The target is a phage repressor protein from Enterobacteriaceae, possibly just one domain of it. The site is a largely helical surface with acidic and basic patches, bound in the model by an antibody Fv.

Target sequence: MKKKPLTEEQLLDAQRLKAIYDRKKKELGLSQEVLADRLGISQSAVAQIFAGKNALNLKRAVEFAEVLDVKVEEFSSTLADEARQLTKSNVTYAGAYQPGRRYPVLSSVQAGAWCEP

Starting Fv: VH: EVQLQESGPSLVKPSQTLSLTCSVTGDSLTAGSLSWIRKFPGNKLEYMGYIYYGGSTFYHPSLKSRISITRDTSKNQHYLQLSSVTTEDTATYYCANRQGEYWGEGTLVTVSA VL: DIVLTQSPATLSVTPGDSVSLSCRASQSIDEGLHWYQQKSHESPRLLIKYASELQSGIPSRFSGSGSGTDFTLSINSVETEDFGMYFCQQTYGFVETFGGGTKLEIK

Predicted structure:
Amino acid sequence: MKKKPLTEEQLLDAQRLKAIYDRKKKELGLSQEVLADRLGISQSAVAQIFAGKNALNLKRAVEFAEVLDVKVEEFSSTLADEARQLTKSNVTYAGAYQPGRRYPVLSSVQAGAWCEP
Amino acid sequence: EVQLQESGPSLVKPSQTLSLTCSVTGDSLTAGSLSWIRKFPGNKLEYMGYIYYGGSTFYHPSLKSRISITRDTSKNQHYLQLSSVTTEDTATYYCANRQGEYWGEGTLVTVSA
Amino acid sequence: DIVLTQSPATLSVTPGDSVSLSCRASQSIDEGLHWYQQKSHESPRLLIKYASELQSGIPSRFSGSGSGTDFTLSINSVETEDFGMYFCQQTYGFVETFGGGTKLEIK
């Protein structure tokens, strides 16, 4: 089974995401096993993403951001741009918006407004 | 021994709102995130949407104007609402955990005048 | 949307036969493909996660393989309890989709 090598940017995204997890895991009560369960994927899938062996796609990026309580732009500017474009299309995700907390950017209409609460 | 059980009316009239509850027992983590799937006559499965552990939702684009998925984590319950139903919404409705390991028994909802 | 095409639509076999069911994705989904069995009047039962990860309690005669766009569920020596519908599902895209199913029936 052969996969396309990750780009340098994708590898950096993985590294930033792992660093966020390491920084926040104690306060959020996470292990990679608990993180995987909250994401609804296997622990192996989490490990492959953190190791830079499987690329983050937009769906995973949004899911990680949700569970880690960060914005996608904190680990990937490219995927954050894709998320903004996606909210202009027929695919909708509705985040739990809480004033004063960070959340994924949900709409390009809101892109010109403050995104960090 | 995680168990999921759908409940709600089995018959709904066109233009009304279909409301279903999924009750979760045996695992509080499953109570935090859940998927809704339906099976049409003819064995076609449609993934309707899901709610993440943190409360964000995703809805199938064809349903986004009519669907609402919510939860009450203190009661270990999830709720599906589908508004403005037609006979094409007749299906067996399932709740399942996000990984697909546990499914409810399913509940047949018939939309008929 | 990512379309999953299952083939054949129906597979008629005698118990003891070995069979392969195909699921083809309209674009690469890495290993994000899962297999379910659904018997009449039952809920779907997860057999395989992530193309090849056999689930606890599923007999070892079931196996999965594939990556990218082409995936196979194999049943080595079909038993009478194996007859029913088989569905593939992808969770790679935001719009998660199922294949149309393969009916495994007794010859």

All structures and binding effects described here are predicted by computation, and none has been measured. Numbering runs sequentially along each chain rather than by an antibody scheme. Antibody residues are labelled heavy-chain or light-chain, and the partners they contact belong to the target.

At the start, heavy-chain CDR-H2 meets R38, E63 and E66, while CDR-H3 lies against L39 and G40 and forms a salt bridge with E63. Light-chain CDR-L3 runs along N57 to R60, CDR-L2 covers I41 and S42, and CDR-L1 reaches K3. Each mutant is compared with the current lead, initially this design. Most mutants shift the binding pose, so contacts can also change far from a swap.

The first mutant combines heavy-chain L29F, at a CDR-H1 position with no steady contact, and light-chain E31R, which replaces the salt-bridge partner of K3. It ranks about level with the current lead and is not kept. The phenylalanine packs on D37, while the arginine finds no steady partner. Either the K3 bridge matters little or the new packing offsets its loss.

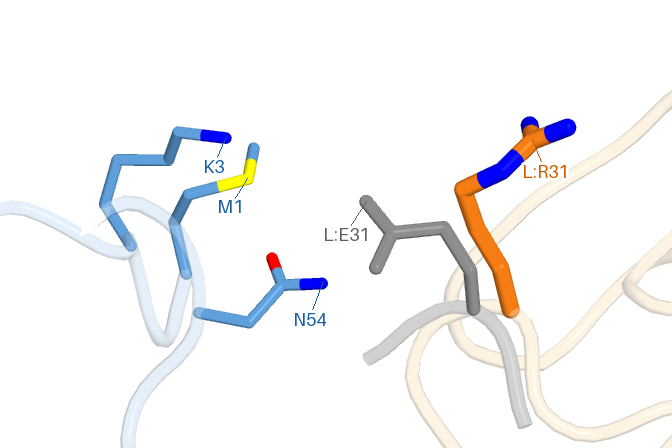
Light-chain E31R with target M1, K3 and N54; in close-ups the old side chain is gray, the new one orange and the target's residues blue. Only one of the repeated predictions is pictured each time, with dashes for its possible hydrogen bonds; some don't hold up in repeat predictions, and the text doesn't count them.

Heavy-chain A31S and G54R alter CDR-H1 and CDR-H2 residues that have no lasting contact with the target. This mutant ranks higher and becomes the current lead. The serine packs on D37 and R38, and its backbone hydrogen-bonds to D37. The arginine hydrogen-bonds to the E66 backbone and packs on E66 and D69. A long, positive side chain plausibly suits that acidic patch, though either swap could be responsible for the gain.

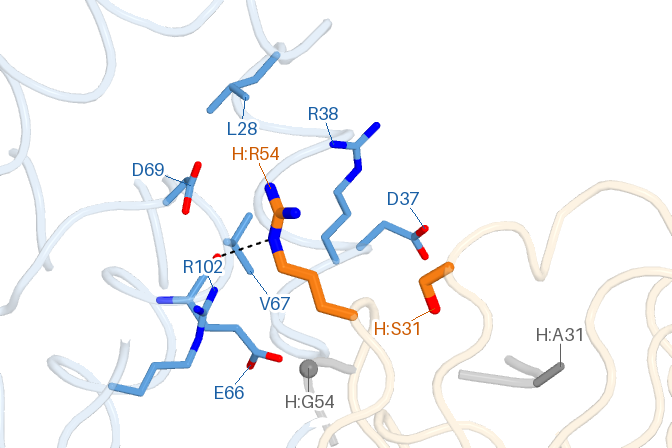
Heavy-chain G54R and A31S with target D37, R38, E66, V67 and D69.

Light-chain D30N, Y50F and E53Q are tested together. The CDR-L1 aspartate has no steady partner; in CDR-L2, the tyrosine packs on S42 and A45 and the glutamate hydrogen-bonds to S44. The mutant ranks lower. The asparagine remains unengaged, the phenylalanine packs on I41 instead, and the glutamine only grazes S42 and S44. Heavy-chain S31 and Q99 also lose their packing on D37 and I41, respectively. Removing polar and charged groups from CDR-L2 may loosen its fit to this serine-bearing surface.

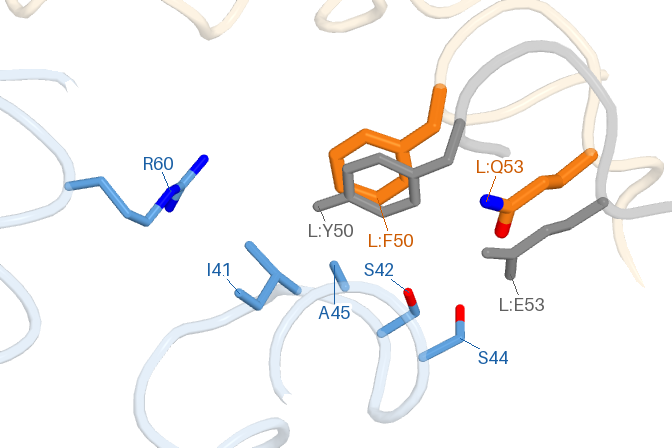
Light-chain Y50F and E53Q with target I41, S42, S44, A45 and R60.

In CDR-L3, light-chain G93E replaces a residue whose backbone hydrogen-bonds to K59, and light-chain F94Y alters a ring packed on L58, K59 and V62. The pair ranks far lower than the current lead. The backbone bond survives, but the tyrosine packs only on K59. Its hydroxyl may be unwelcome against the nonpolar L58 and V62, although the glutamate could share the blame.

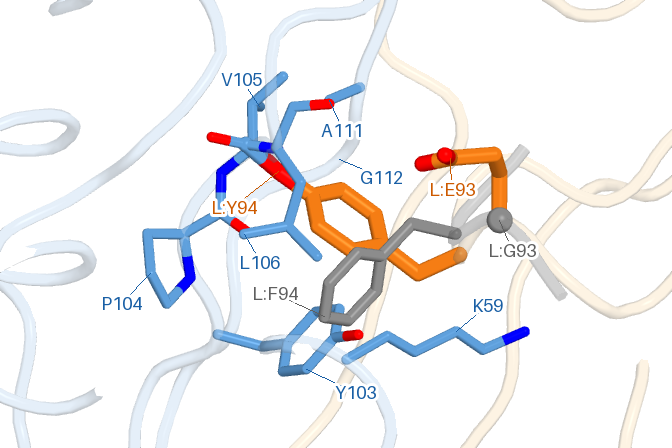
Light-chain F94Y and G93E with target K59, Y103, P104 and V105.

Another mutant carries heavy-chain Y53I and R54L with light-chain F94K. The outgoing tyrosine packs on and hydrogen-bonds to R38, the arginine engages E66 and D69, and the phenylalanine covers L58, K59 and V62. It ranks far lower. The prediction yields no reliable binding mode, so new contacts cannot be assigned. Giving up these interactions at once, while placing a lysine beside target K59, probably costs too much.

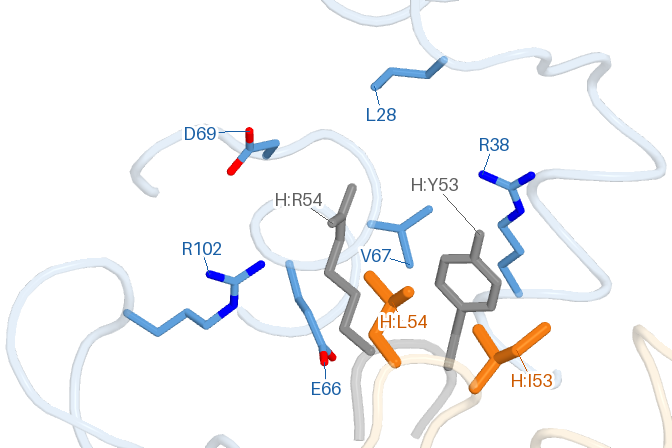
Heavy-chain R54L and Y53I, laid onto the earlier design's pose, with target R38, E66, V67 and D69.

Heavy-chain Q99R changes a CDR-H3 residue that packs on G40 and I41 and hydrogen-bonds to the I41 backbone. With it comes light-chain F94G, removing the ring from L58, K59 and V62. Here the mutant ranks far below the current lead. The arginine keeps the I41 bond, packs on D37 and G40 and forms a salt bridge with E33, whereas the glycine scarcely reaches K59. Lost nonpolar packing is the likelier cause, and the added bridge does not make up the deficit.

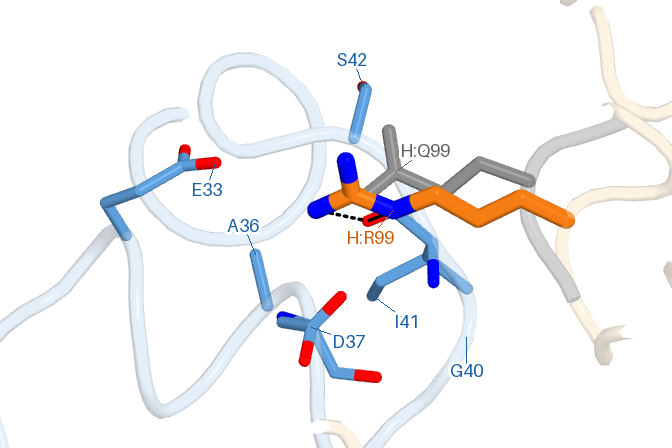
Heavy-chain Q99R with target E33, D37, G40 and I41.

Light-chain E53I replaces the hydrogen-bond partner of S44, and light-chain F94W enlarges the ring on L58, K59 and V62. The result ranks lower. Tryptophan retains those packing partners, but isoleucine cannot make the side-chain hydrogen bond and merely brushes S42. The lost bond may explain the drop, or the larger ring may displace the Fv, since heavy-chain packing on D37 and I41 is lost here too.

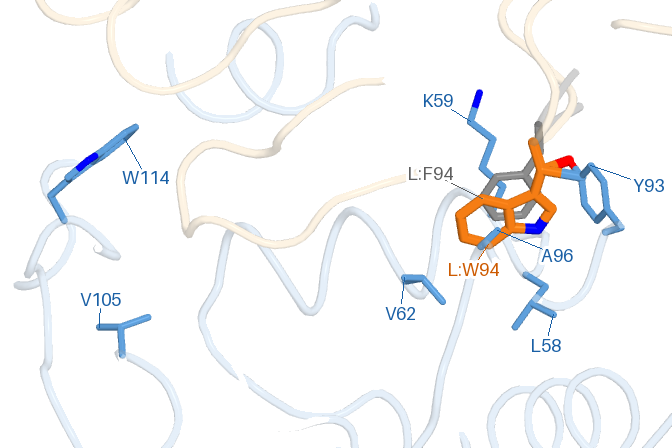
Light-chain F94W with target L58, K59, V62 and Y93.

Heavy-chain G55P and F58T both fall in CDR-H2, where the glycine has no steady contact and the phenylalanine packs on target Y93. The ranking is essentially unchanged, and the current lead stays. Proline adds no contact, and threonine still packs on Y93. Heavy-chain Y50 takes over the hydrogen bond to E63 from heavy-chain Y52, suggesting that the loop can trade contacts at little cost.

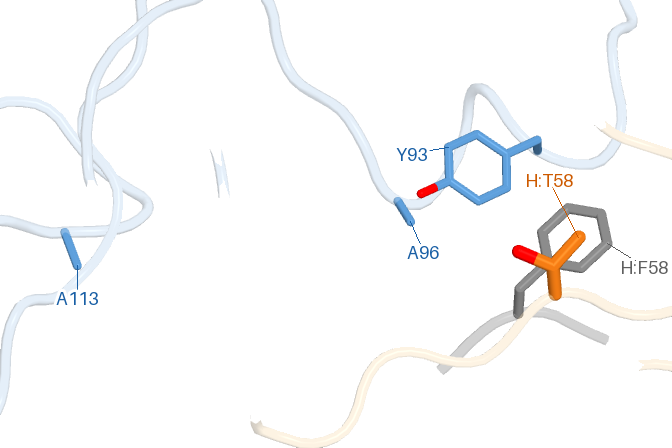
Heavy-chain F58T with target Y93, A96 and A113.

Heavy-chain S28G, at a CDR-H1 position without a steady partner, is paired with heavy-chain Y53L, which replaces the tyrosine packed on and bonded to R38. This combination ranks lower. Glycine makes no stable contact either, and leucine leaves R38 and only skims E66. An aromatic face can lie against an arginine's flat charged group in a way leucine cannot, which may account for the loss.

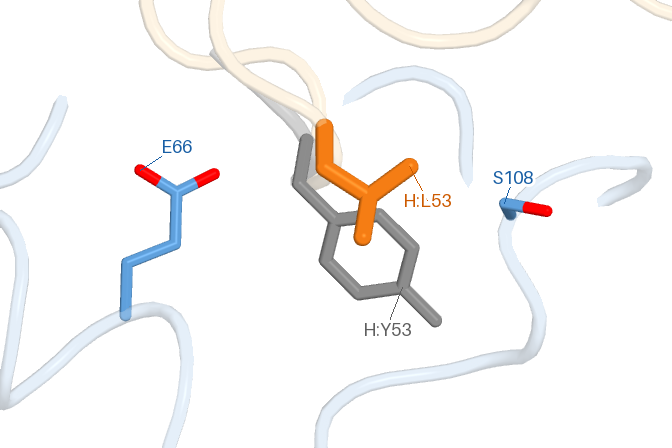
Heavy-chain Y53L, with the old binder laid onto the new pose, and target E66 and S108.

Three heavy-chain swaps follow: S31A reverts the serine on D37 and R38, Y53R replaces the tyrosine on R38, and Q99S shortens the glutamine on G40 and I41. Against the current lead, the mutant ranks lower. Neither alanine nor serine holds a steady contact. The arginine still packs on R38 but brings like charges together, so repulsion and lost contacts may both contribute.

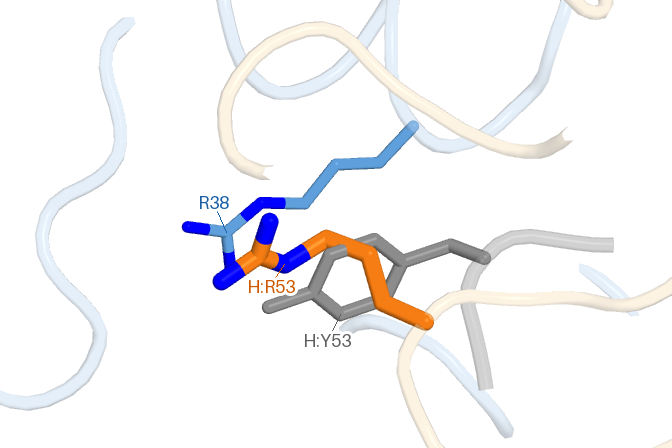
Heavy-chain Y53R with target R38.

Heavy-chain Y53S removes the ring that meets R38, while light-chain Y92A removes a CDR-L3 side chain packed on N57, at a position whose backbone also bonds to N57. A lower rank results. The serine makes only glancing contact with V67, and the alanine with N57 and K59. Both appear too small to fill the space the tyrosines occupied.

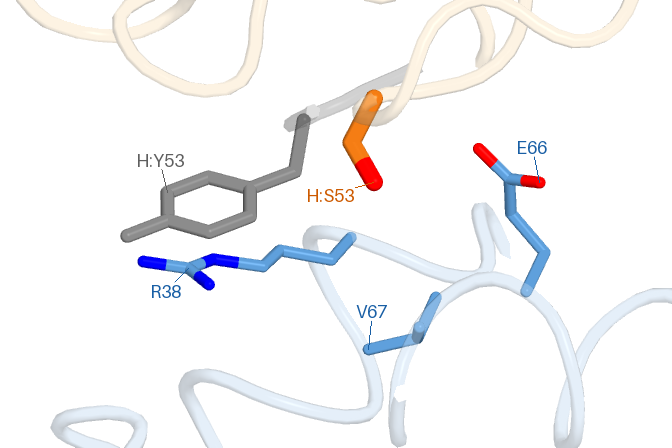
Heavy-chain Y53S with target R38, E66 and V67.

Heavy-chain Y52M replaces a CDR-H2 tyrosine that hydrogen-bonds to E63 and packs on E63 and E66. It is joined by light-chain I29V, at a CDR-L1 position with no steady contact. The mutant ranks higher, and both swaps pass into the current lead. Methionine keeps the packing, and valine stays unengaged. Among neighbouring heavy-chain residues, Y50 now hydrogen-bonds to E63, the G55 backbone bonds to E66, and F58 packs on V62. The flexible methionine may let the loop settle more closely, although its effect is not separated from the valine's.

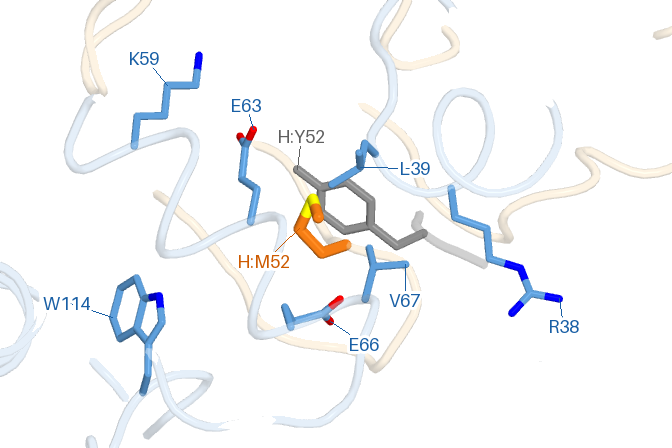
Heavy-chain Y52M with target L39, E63, E66 and V67.

Also in CDR-H2, heavy-chain S56T alters a residue that packs on E66 and bonds to it through the backbone, and heavy-chain Y59F alters one packed on target A94. The mutant ranks on a par with the current lead and is set aside. Threonine adds a side-chain hydrogen bond to E66, and phenylalanine moves onto target G95. The extra bond may simply replace one to water, bringing little net benefit.

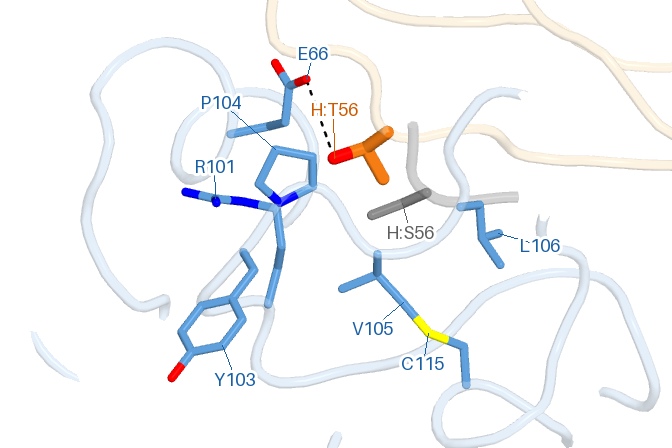
Heavy-chain S56T with target E66, R101 and Y103.

Heavy-chain Q99R is now combined with light-chain D30E and Y92F. The glutamine packs on G40 and I41, the aspartate has no steady partner, and the tyrosine packs on N57 and bonds to it through the backbone. There is no clear change in rank, so none is retained. The arginine keeps its predecessor's packing, adds D37 and bonds to the I41 backbone. The glutamate stays free, and the phenylalanine preserves the N57 contacts, suggesting that the hydroxyl is dispensable. The tolerance of arginine here also points to light-chain F94G as the main problem in the earlier pairing.

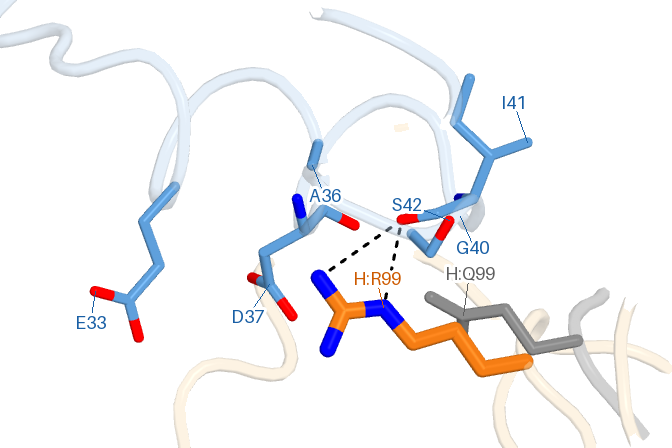
Heavy-chain Q99R with target D37, G40, I41 and S42.

Light-chain Y50E, T91D and G93D introduce acidic side chains. The CDR-L2 tyrosine packs on I41 and S42 and hydrogen-bonds to the S42 backbone, while the CDR-L3 threonine and glycine bond to K59 through their backbones. This mutant ranks higher and takes over as the current lead. The glutamate keeps the S42 bond and packs on S42 and A45. Both aspartates retain the K59 bonds, and light-chain D91 adds a backbone bond and a salt bridge to R60. Heavy-chain Y53 still packs on R38 but no longer hydrogen-bonds to it. Charge complementarity with K59 and R60 is the likely benefit, though no single swap can be credited.

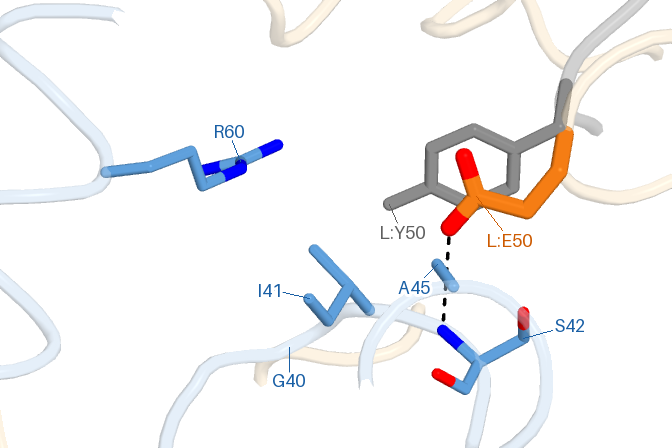
Light-chain Y50E with target I41, S42, A45 and R60.

That mutant is the best design overall, ranking far higher than the start, with a confidently predicted interface. It carries heavy-chain A31S, Y52M and G54R and light-chain I29V, Y50E, T91D and G93D.

Final Fv: VH: EVQLQESGPSLVKPSQTLSLTCSVTGDSLTSGSLSWIRKFPGNKLEYMGYIMYRGSTFYHPSLKSRISITRDTSKNQHYLQLSSVTTEDTATYYCANRQGEYWGEGTLVTVSA VL: DIVLTQSPATLSVTPGDSVSLSCRASQSVDEGLHWYQQKSHESPRLLIKEASELQSGIPSRFSGSGSGTDFTLSINSVETEDFGMYFCQQDYDFVETFGGGTKLEIK

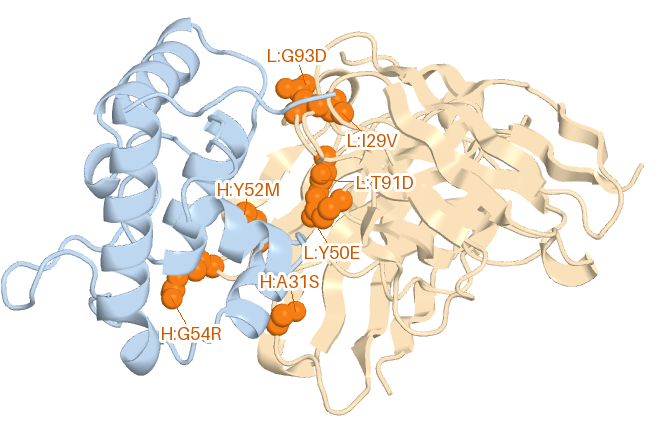
The whole final complex, with the target pale blue, the binder pale orange and side chains that differ from the start as orange spheres.

The predictions favor a binder that matches the target's charged patches while preserving aromatic packing, with the caveat that every swap is tested alongside others. On the acidic side, they favor arginine at heavy-chain 54 near E66 and D69, methionine at heavy-chain 52 on L39, E63 and E66, and heavy-chain Y50 and R98 as partners for E63. On the basic side, they favor an acidic CDR-L3, with light-chain D91 bridging to R60, light-chain E96 bridging to K59, and backbone bonds along N57, K59 and R60.

Tyrosine at heavy-chain 53, on R38, and phenylalanine at light-chain 94, on L58, K59 and V62, appear most worth preserving, since every mutant that replaces either ranks lower. The models also favor an aromatic ring at light-chain 92, a long polar side chain at heavy-chain 99 along G40 and I41, and hydrogen-bonding glutamates at light-chain 50 and 53 near S42. They argue against shrinking these side chains, stripping polar groups from CDR-L2, or placing positive charge directly against target R38 or K59.